The target is a BspA family leucine-rich repeat surface protein from an uncultured Helicobacter species.

Target sequence: MRKIYRPKKKYHLKRLCHNPKIHLSEIDTSLILDMSELFEGFDGSSEEKSRNFDGIETWEMDNVRNFSNMFYESNFNHPIESWSVGNARNMAGMFSHTPFNQPLNSWDVSSVENMDEMFANSKFNHPLDSWKLLAMREKPKDMFLNSAFQGSLEFFSTITPKQCQTYYLEKKWSKKLHSLFYKNMKGIL

Starting minibinder: SMTFSEALREARRRYGSPDDDSDNDEEEERITRAAMRLTGAAGDDEDSEERLQELMEEALRID

Predicted complex (target, then binder):
Amino acid sequence: MRKIYRPKKKYHLKRLCHNPKIHLSEIDTSLILDMSELFEGFDGSSEEKSRNFDGIETWEMDNVRNFSNMFYESNFNHPIESWSVGNARNMAGMFSHTPFNQPLNSWDVSSVENMDEMFANSKFNHPLDSWKLLAMREKPKDMFLNSAFQGSLEFFSTITPKQCQTYYLEKKWSKKLHSLFYKNMKGIL
Amino acid sequence: SMTFSEALREARRRYGSPDDDSDNDEEEERITRAAMRLTGAAGDDEDSEERLQELMEEALRID
């Protein structure tokens, strides 16, 4: 479907999305870096909290870095595996408290640093066995809490243990600091 | 007369933050409403919200 609008700012994108007469496929999202909370609270409880999500699968998400709470507490359940999310850094709470249950296994999440509560209190139950969590510092907190997820958690093994990495850096820094301190004491005297 | 697109650029020049990386919703709302005033279309009633939405949607169109 043809793109009609090209917002540059999150505020302008938000106003387009809150107009139900605008089909989401008409929006060129390629200039947006931050999608956080964009559809937060769109649970269908009123006209103002209702939105047809058809066409969202056509959005260009390559440049989006922040997806946090994008659909938090919404009724979102639309297929979006077509999105390219390789530059995403934050997906915390993205589908928390939603009926979301669509496949995401093909997503490149290797740049994501935070997935806390991503599927908490959701209906999500699709495999994530291809996910590689290369930018994660530690295991996500409550990622699947109270969700329908029954898949393998073996993809968590791709997380680099930050404790070992932090210990190595602190040990290296401590040696350097001791050397500088010892050197300065000799030089002063 | 000034188009809304031109008014947005002028409002951003007059009232915008010098930090181009900022994506601040409250600042962008303020700039957008100032642009409406620069076009001379601003009213103080509820019809002004619908008109602001229409002007903004037109300004966001891909030429």
């Amino acid at each position: 479907m043809r793109k009609i609008y090209r917002p540059k700012k999150k505020y302008h994108l938000k106003r387009l999305c809150h107009n139900p007469k605008i089909h989401l496929s008409e929006i060129d999202t390629s200039l947006i870096l931050d999608m956080s909370e964009l559809f937060e609270g769109f649970d269908g409880s009123s006209e103002e909290k209702s939105r047809n999500f058809d066409g969202i699968e056509t959005w260009e998400m390559d440049n989006v870095r922040n997806f946090s709470n994008m659909f938090y507490e919404s009724n979102f359940n639309h297929p979006i595996e077509s999105w390219s999310v390789g530059n995403a850094r934050n997906m915390a709470g993205m589908f928390s408290h939603t009926p979301f249950n669509q496949p995401l296994n093909s997503w490149d999440v290797s740049s994501v640093e935070n997935m806390d509560e991503m599927f908490a209190n959701s209906k999500f139950n699709h495999p994530l066995d291809s996910w590689k969590l290369l930018a994660m510092r530690e295991k996500p907190k409550d990622m699947f809490l109270n969700s329908a997820f029954q898949g393998s958690l073996e993809f968590f093994s791709t997380i680099t243990p930050k404790q070992c990495q932090t210990y190595y850096l602190e040990k290296k820094w401590s040696k350097k600091l001791h050397s500088l301190f010892y050197k300065n004491m000799k030089g002063i005297l | 007369s000034m188009t809304f697109s031109e008014a947005l650029r002028e409002a951003r020049r007059r009232y915008g933050s010098p930090d181009d990386d900022s994506d601040n919703d409250e600042e962008e709302e303020r700039i957008t409403r100032a642009a409406m005033r620069l076009t001379g279309a601003a009213g103080d009633d509820e019809d002004s919200e619908e008109r602001l939405q229409e002007l903004m949607e037109e300004a966001l169109r891909i030429d």

All structures and binding effects described here are predicted by computation, and none has been measured in a laboratory.

What happens when p.Met56Asp puts an acid in the binder's third helix, where methionine rests against the target's His12 and Arg15? In silico, the mutant greatly underperforms the starting design, which remains the incumbent. No reliable binding pose emerges. Despite the nearby arginine, this position probably needs nonpolar contact that a short, charged side chain cannot supply.

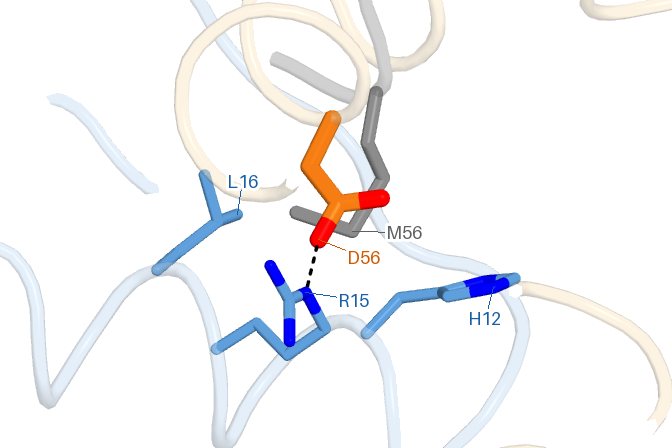
Binder substitution p.Met56Asp, with the old side chain in gray, the new one in orange, and target His12, Arg15 and Leu16 in blue. Each close-up shows one of several predicted models, with close polar atoms joined by dashes; the discussion ignores those that don't recur across predictions.

How does p.Met56Leu fare in that same spot against target His12 and Arg15? It outperforms the starting design in silico and becomes the incumbent. Leucine keeps both contacts, while binder Asp25 gains contact with target Lys10 and binder Glu28 gains a hydrogen bond to target His12. A less flexible hydrophobic side chain may help the helices settle against the target.

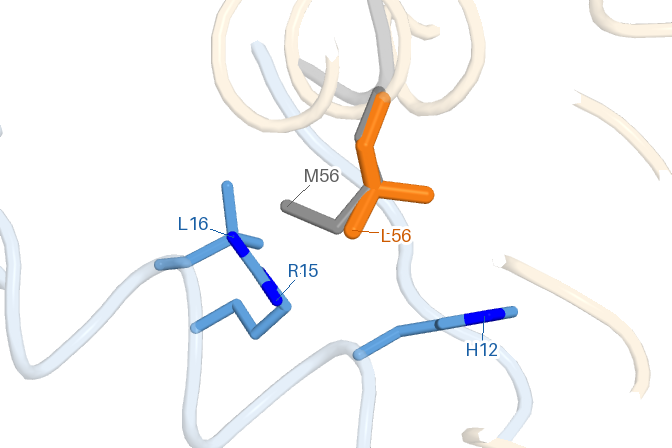
Binder substitution p.Met56Leu beside target His12, Arg15 and Leu16.

And if p.Leu56Glu exchanges that leucine, lying against target His12 and Arg15, for an acid longer than aspartate? The mutant underperforms by a wide margin in silico. Again the binder cannot be placed with confidence, which suggests that extra reach does not offset the cost of burying a charge here.

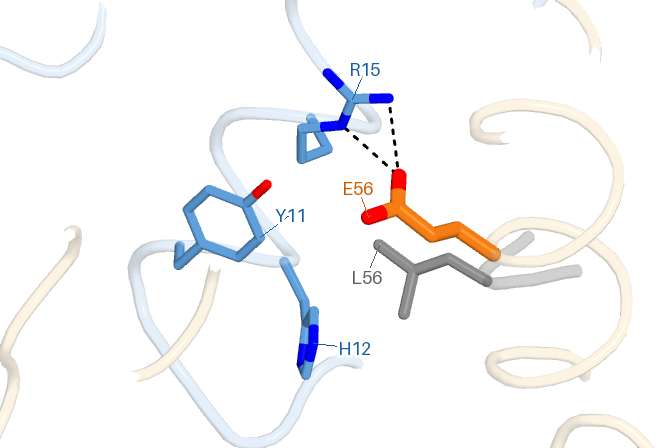
Binder substitution p.Leu56Glu with target Tyr11, His12 and Arg15.

Binder Leu52, in the third helix, only grazes target Arg15, so what does p.Leu52Met do? It draws about level in silico, and the incumbent stays. Methionine brushes target Tyr11 and Arg15, while binder Asp25 loses touch with target Lys10 and binder Glu28 with target His12. Similar size and hydrophobicity may explain the tolerance.

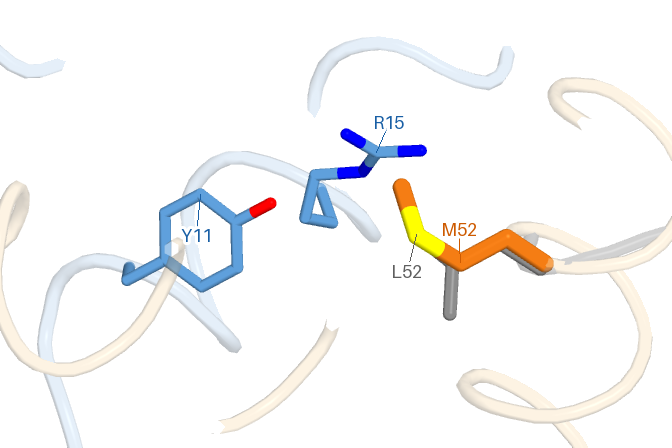
Binder substitution p.Leu52Met near target Tyr11 and Arg15.

In the binder's second helix, Asp25 touches target Lys10 and Tyr11, hydrogen-bonds to the Tyr11 backbone and forms a salt bridge with target Lys14. What comes of p.Asp25Trp? This mutant heavily underperforms the incumbent in silico. Tryptophan lies against Tyr11 and Lys14 but makes neither polar interaction, and binder Glu28 loses its hydrogen bond to target His12. A large ring is apparently a poor substitute for a well-placed carboxylate.

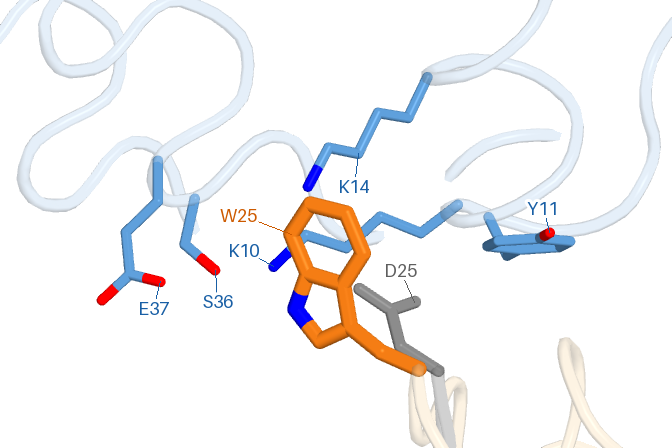
Binder substitution p.Asp25Trp among target Lys10, Tyr11, Lys14, Ser36 and Glu37.

Gln53, in the binder's third helix, leans on target Arg15 and hydrogen-bonds to both its side chain and its backbone. What does adding a charge through p.Gln53Glu bring? The mutant underperforms in silico. A salt bridge to Arg15 replaces those contacts; binder Glu57 also meets target Tyr5, while binder Glu28 loses its hydrogen bond to target His12. Glutamine's amide can both donate and accept hydrogen bonds, which probably suits this site better than charge does.

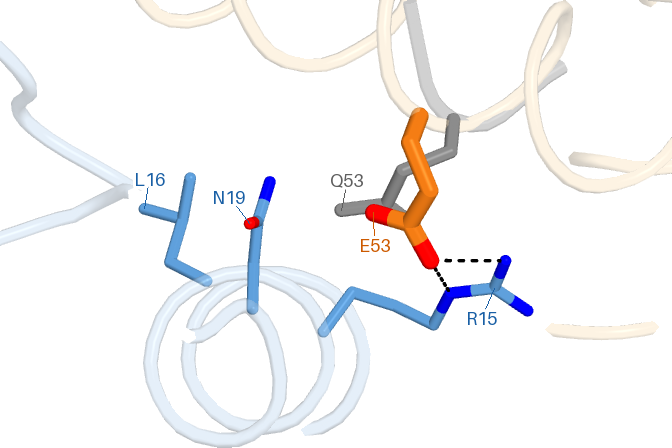
Binder substitution p.Gln53Glu with target Arg15, Leu16 and Asn19.

What about p.Arg61Phe, in the binder's tail, where arginine touches target Ile4 and Tyr5 but sits near the like-charged target Arg2? In silico it underperforms the incumbent. Phenylalanine keeps the contacts with Ile4 and Tyr5 and removes the like-charge pairing, so the contacts do not explain the result.

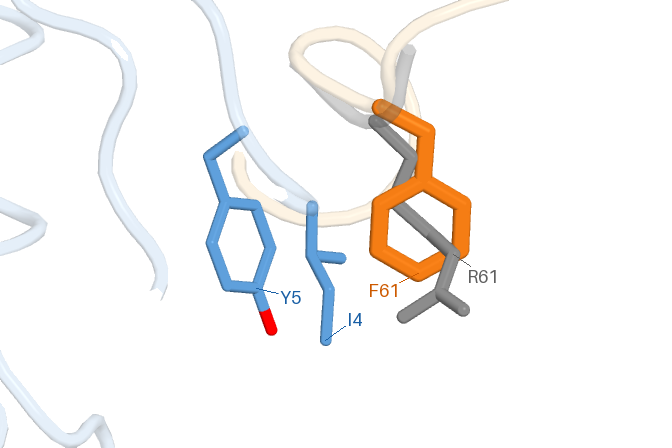
Binder substitution p.Arg61Phe beside target Ile4 and Tyr5.

Binder Arg33, in the second helix, lies near another positive charge, target Arg15. What follows from reversing its charge with p.Arg33Asp? The reversal underperforms in silico. Aspartate finds no lasting partner on the target, binder Thr32 loses its hydrogen bond to target His12, and binder Asp25 parts from target Lys10. Aspartate is a poor helix former and may unsettle the helix that carries these residues.

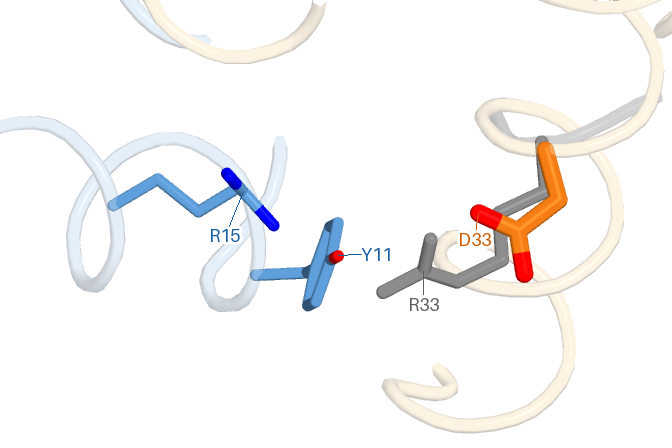
Binder substitution p.Arg33Asp with target Tyr11 and Arg15.

On the same helix, binder Glu29 rests against target Tyr11; how does the hydrophobic replacement p.Glu29Ile compare? It underperforms the incumbent in silico. Isoleucine still touches Tyr11, but binder Asp25 loses contact with target Lys10, as does binder Glu28 with target His12. Giving up a negative charge beside this lysine-rich stretch of the target may be the cost.

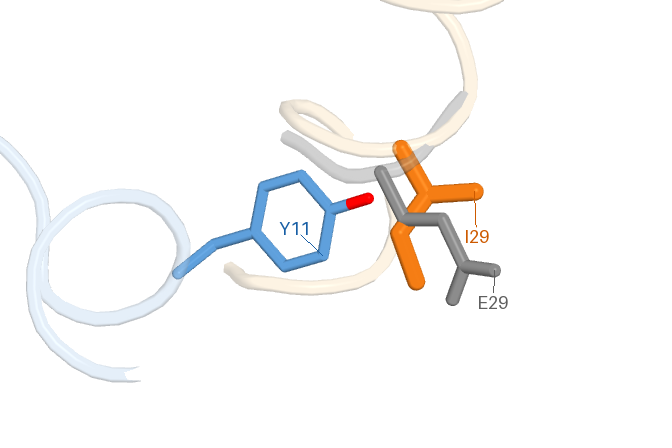
Binder substitution p.Glu29Ile beside target Tyr11.

Given how lightly binder Leu52 touches target Arg15, what is the effect of trimming it with p.Leu52Ala? The trimmed mutant underperforms in silico. Alanine makes no consistent target contact, binder Glu28 loses its hydrogen bond to target His12, and binder Arg33 is no longer near target Arg15. Since methionine is tolerated, hydrophobic bulk here may help hold the binder's helices in position.

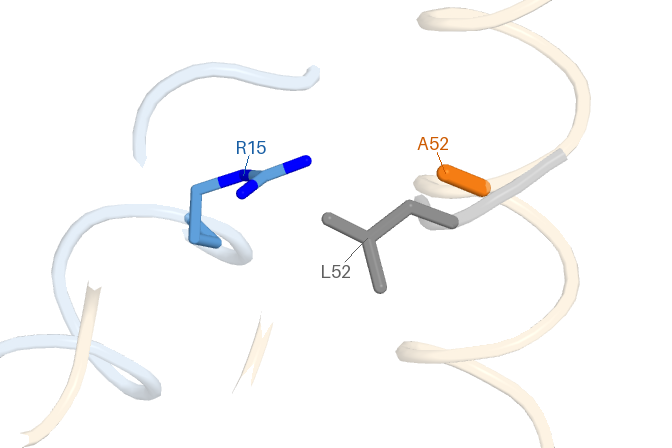
Binder substitution p.Leu52Ala with target Arg15.

Binder Glu28, in the second helix, nestles against target Lys9, Tyr11 and His12 and hydrogen-bonds to the histidine. Where does p.Glu28Met leave the design? In silico, the mutant underperforms. Methionine retains only the Tyr11 contact, while binder Asp23 loses its hold on target Lys9 and Lys10 and ends up near the like-charged target Asp34. The glutamate seems to help position the neighboring binder loop.

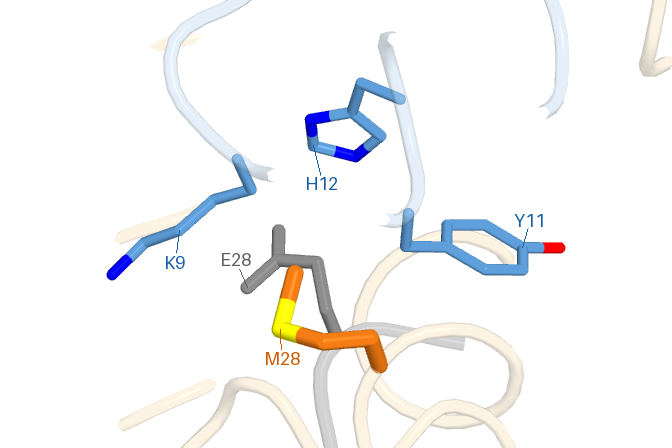
Binder substitution p.Glu28Met with target Lys9, Tyr11 and His12.

What if p.Leu56Tyr places an aromatic ring where the binder's leucine meets target His12 and Arg15? The mutant underperforms severely in silico, and the prediction settles on no dependable pose. Tyrosine is probably too bulky. Taken with the two acids, this suggests a site that selects for both moderate size and nonpolar character.

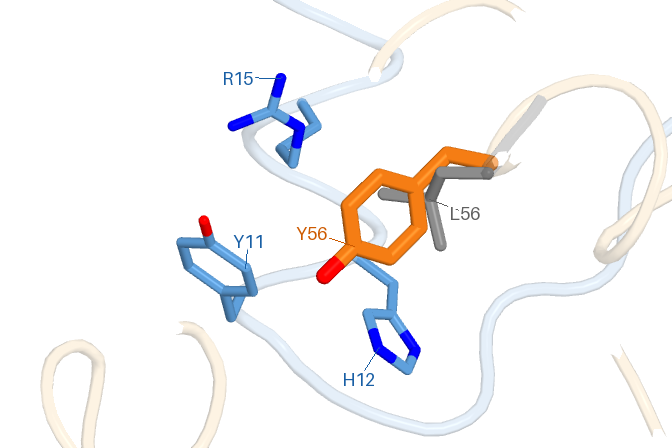
Binder substitution p.Leu56Tyr beside target Tyr11, His12 and Arg15.

How does the design respond to p.Glu28Lys, which flips the charge of the binder residue touching target Lys9, Tyr11 and His12? It greatly underperforms the incumbent in silico. With no trustworthy pose, there are no new contacts to read. Like methionine, lysine removes the carboxylate, and repulsion from the target's nearby lysines plausibly accounts for the larger penalty.

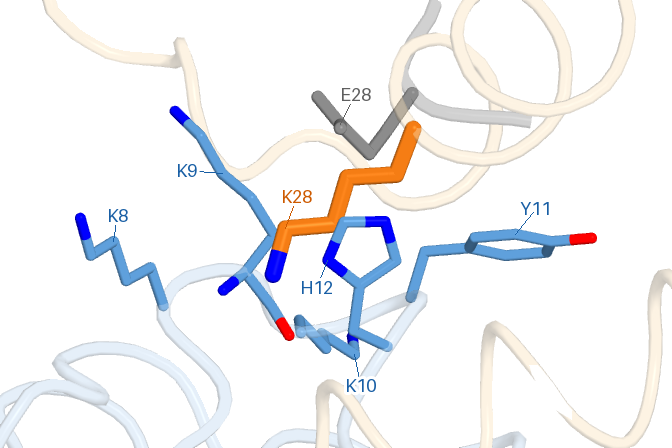
Binder substitution p.Glu28Lys, laid onto the earlier design's pose, with target Lys8, Lys9, Lys10, Tyr11 and His12.

In the loop before the second helix, binder Asp23 touches target Lys9 and Lys10 and hydrogen-bonds to the Lys10 backbone. What does p.Asp23Tyr change? In silico, this mutant underperforms by a long way. Tyrosine still touches both lysines but bonds to the backbone of target Tyr11 instead. Binder Asp25 loses its own bond to that backbone, along with its contacts to Lys10 and Tyr11, so the ring appears to displace a useful neighbor.

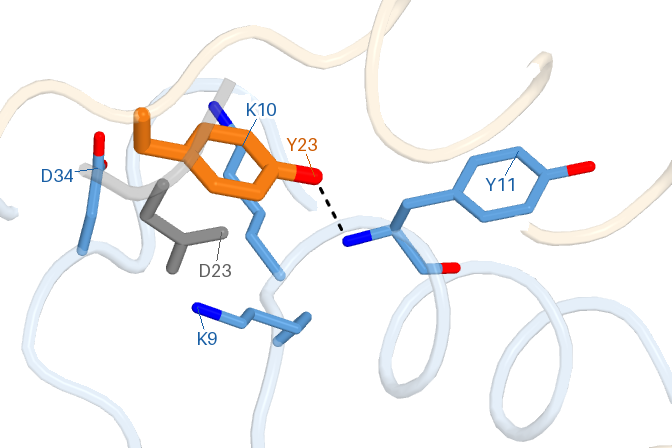
Binder substitution p.Asp23Tyr among target Lys9, Lys10, Tyr11 and Asp34.

Met36, in the binder's second helix, has no sustained contact with the target; what is the result of p.Met36Tyr? The mutant outperforms in silico and becomes the incumbent, carrying Tyr36 alongside Leu56. Tyrosine makes no sustained target contact either, so the contacts offer no explanation. An effect on the binder's own fold is one possibility.

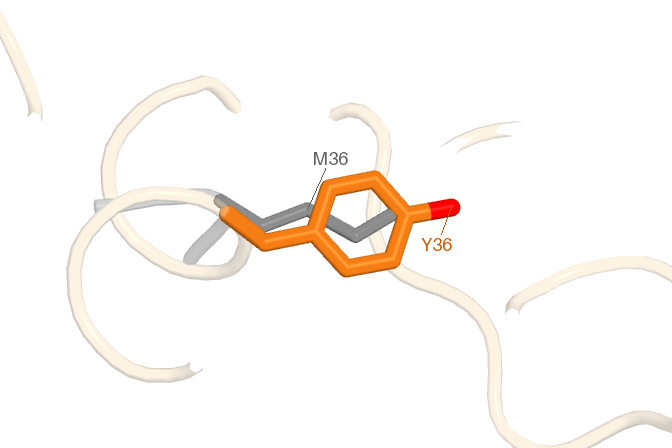
Binder substitution p.Met36Tyr, with no target residue close enough to draw.

And p.Thr3Ser, in a loop at the binder's N-terminus, where threonine has no regular partner on the target? It roughly ties with the incumbent in silico and is not kept. Serine has no such partner either, and losing a methyl group away from the interface probably matters little.

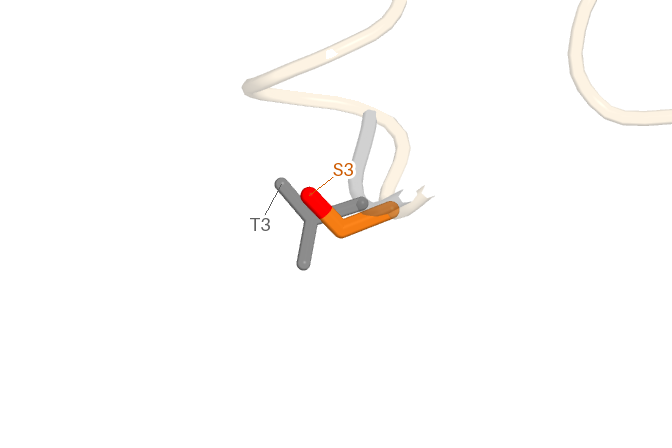
Binder substitution p.Thr3Ser, with no target residue near enough to show.

What happens when p.Glu29Met replaces the binder glutamate lying against target Tyr11 with a flexible, unbranched hydrophobic side chain? The mutant underperforms in silico, although methionine keeps the Tyr11 contact. Isoleucine and methionine differ in shape yet both fall short, which points to the missing charge or polarity as the likely shared cause.

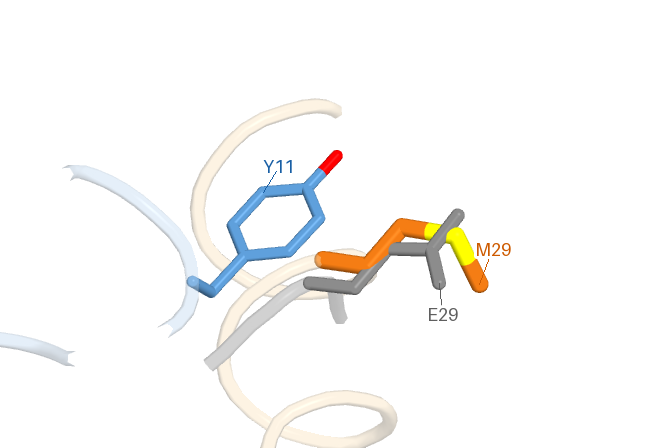
Binder substitution p.Glu29Met beside target Tyr11.

In the Tyr36 incumbent, binder Leu52 sits more fully against target Arg15, so how does p.Leu52Met fare in this setting? The two designs are about even in silico, and leucine stays. Methionine only skims Arg15, and binder Glu28 loses its hydrogen bond to target His12. Either side chain seems to supply enough bulk, and that hydrogen bond alone does not appear decisive.

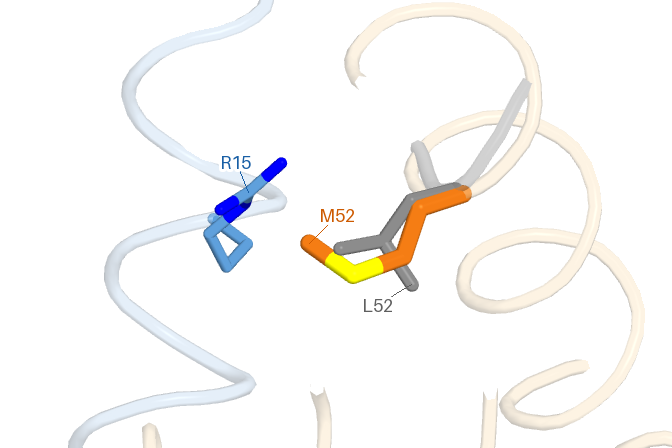
Binder substitution p.Leu52Met with target Arg15.

The best design overall carries p.Met56Leu and p.Met36Tyr. It far outperforms the starting design in silico, and its interface is predicted with confidence.

Final minibinder: SMTFSEALREARRRYGSPDDDSDNDEEEERITRAAYRLTGAAGDDEDSEERLQELLEEALRID

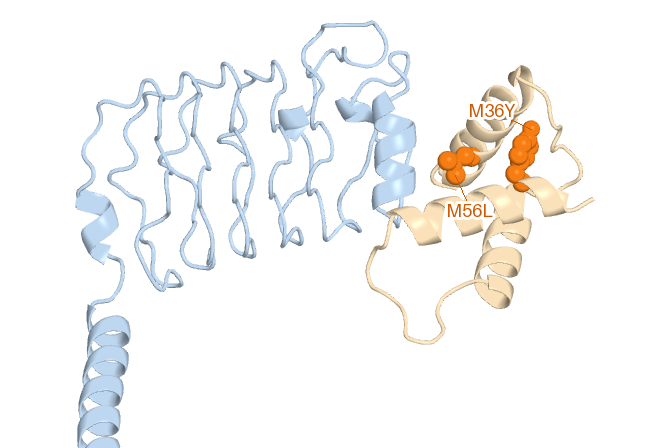
The whole final complex, with the target in pale blue, the binder in pale orange, and the side chains that differ from the start as orange spheres.

What, then, does this target want from a binder? The predictions favor acidic side chains at binder positions 23, 25, 28 and 29, facing the target's positively charged stretch from Lys9 to Lys14. Beside target His12 and Arg15, they favor a medium-sized hydrophobic residue at binder position 56, with leucine the best of those tried. They also prefer glutamine at binder position 53, leucine or methionine at 52 and, for reasons the contacts do not reveal, tyrosine at 36.

The modelled interface also includes binder residues that no mutant tests. Thr32 hydrogen-bonds to target His12, Glu49 forms a salt bridge with target Arg15, and Glu57 hydrogen-bonds to target Asn19. Binder Leu60 and Ile62 add nonpolar contact and pair backbone to backbone with target Arg6 and Ile4, respectively.

The predictions most strongly disfavor an acid or tyrosine at binder position 56, bulky aromatics at 23 or 25, and lysine at 28. They also caution against judging a substitution by a single charge pair: neither the new salt bridge at binder position 53 nor the removal of binder Arg33 or Arg61 from beside a target arginine improves predicted binding.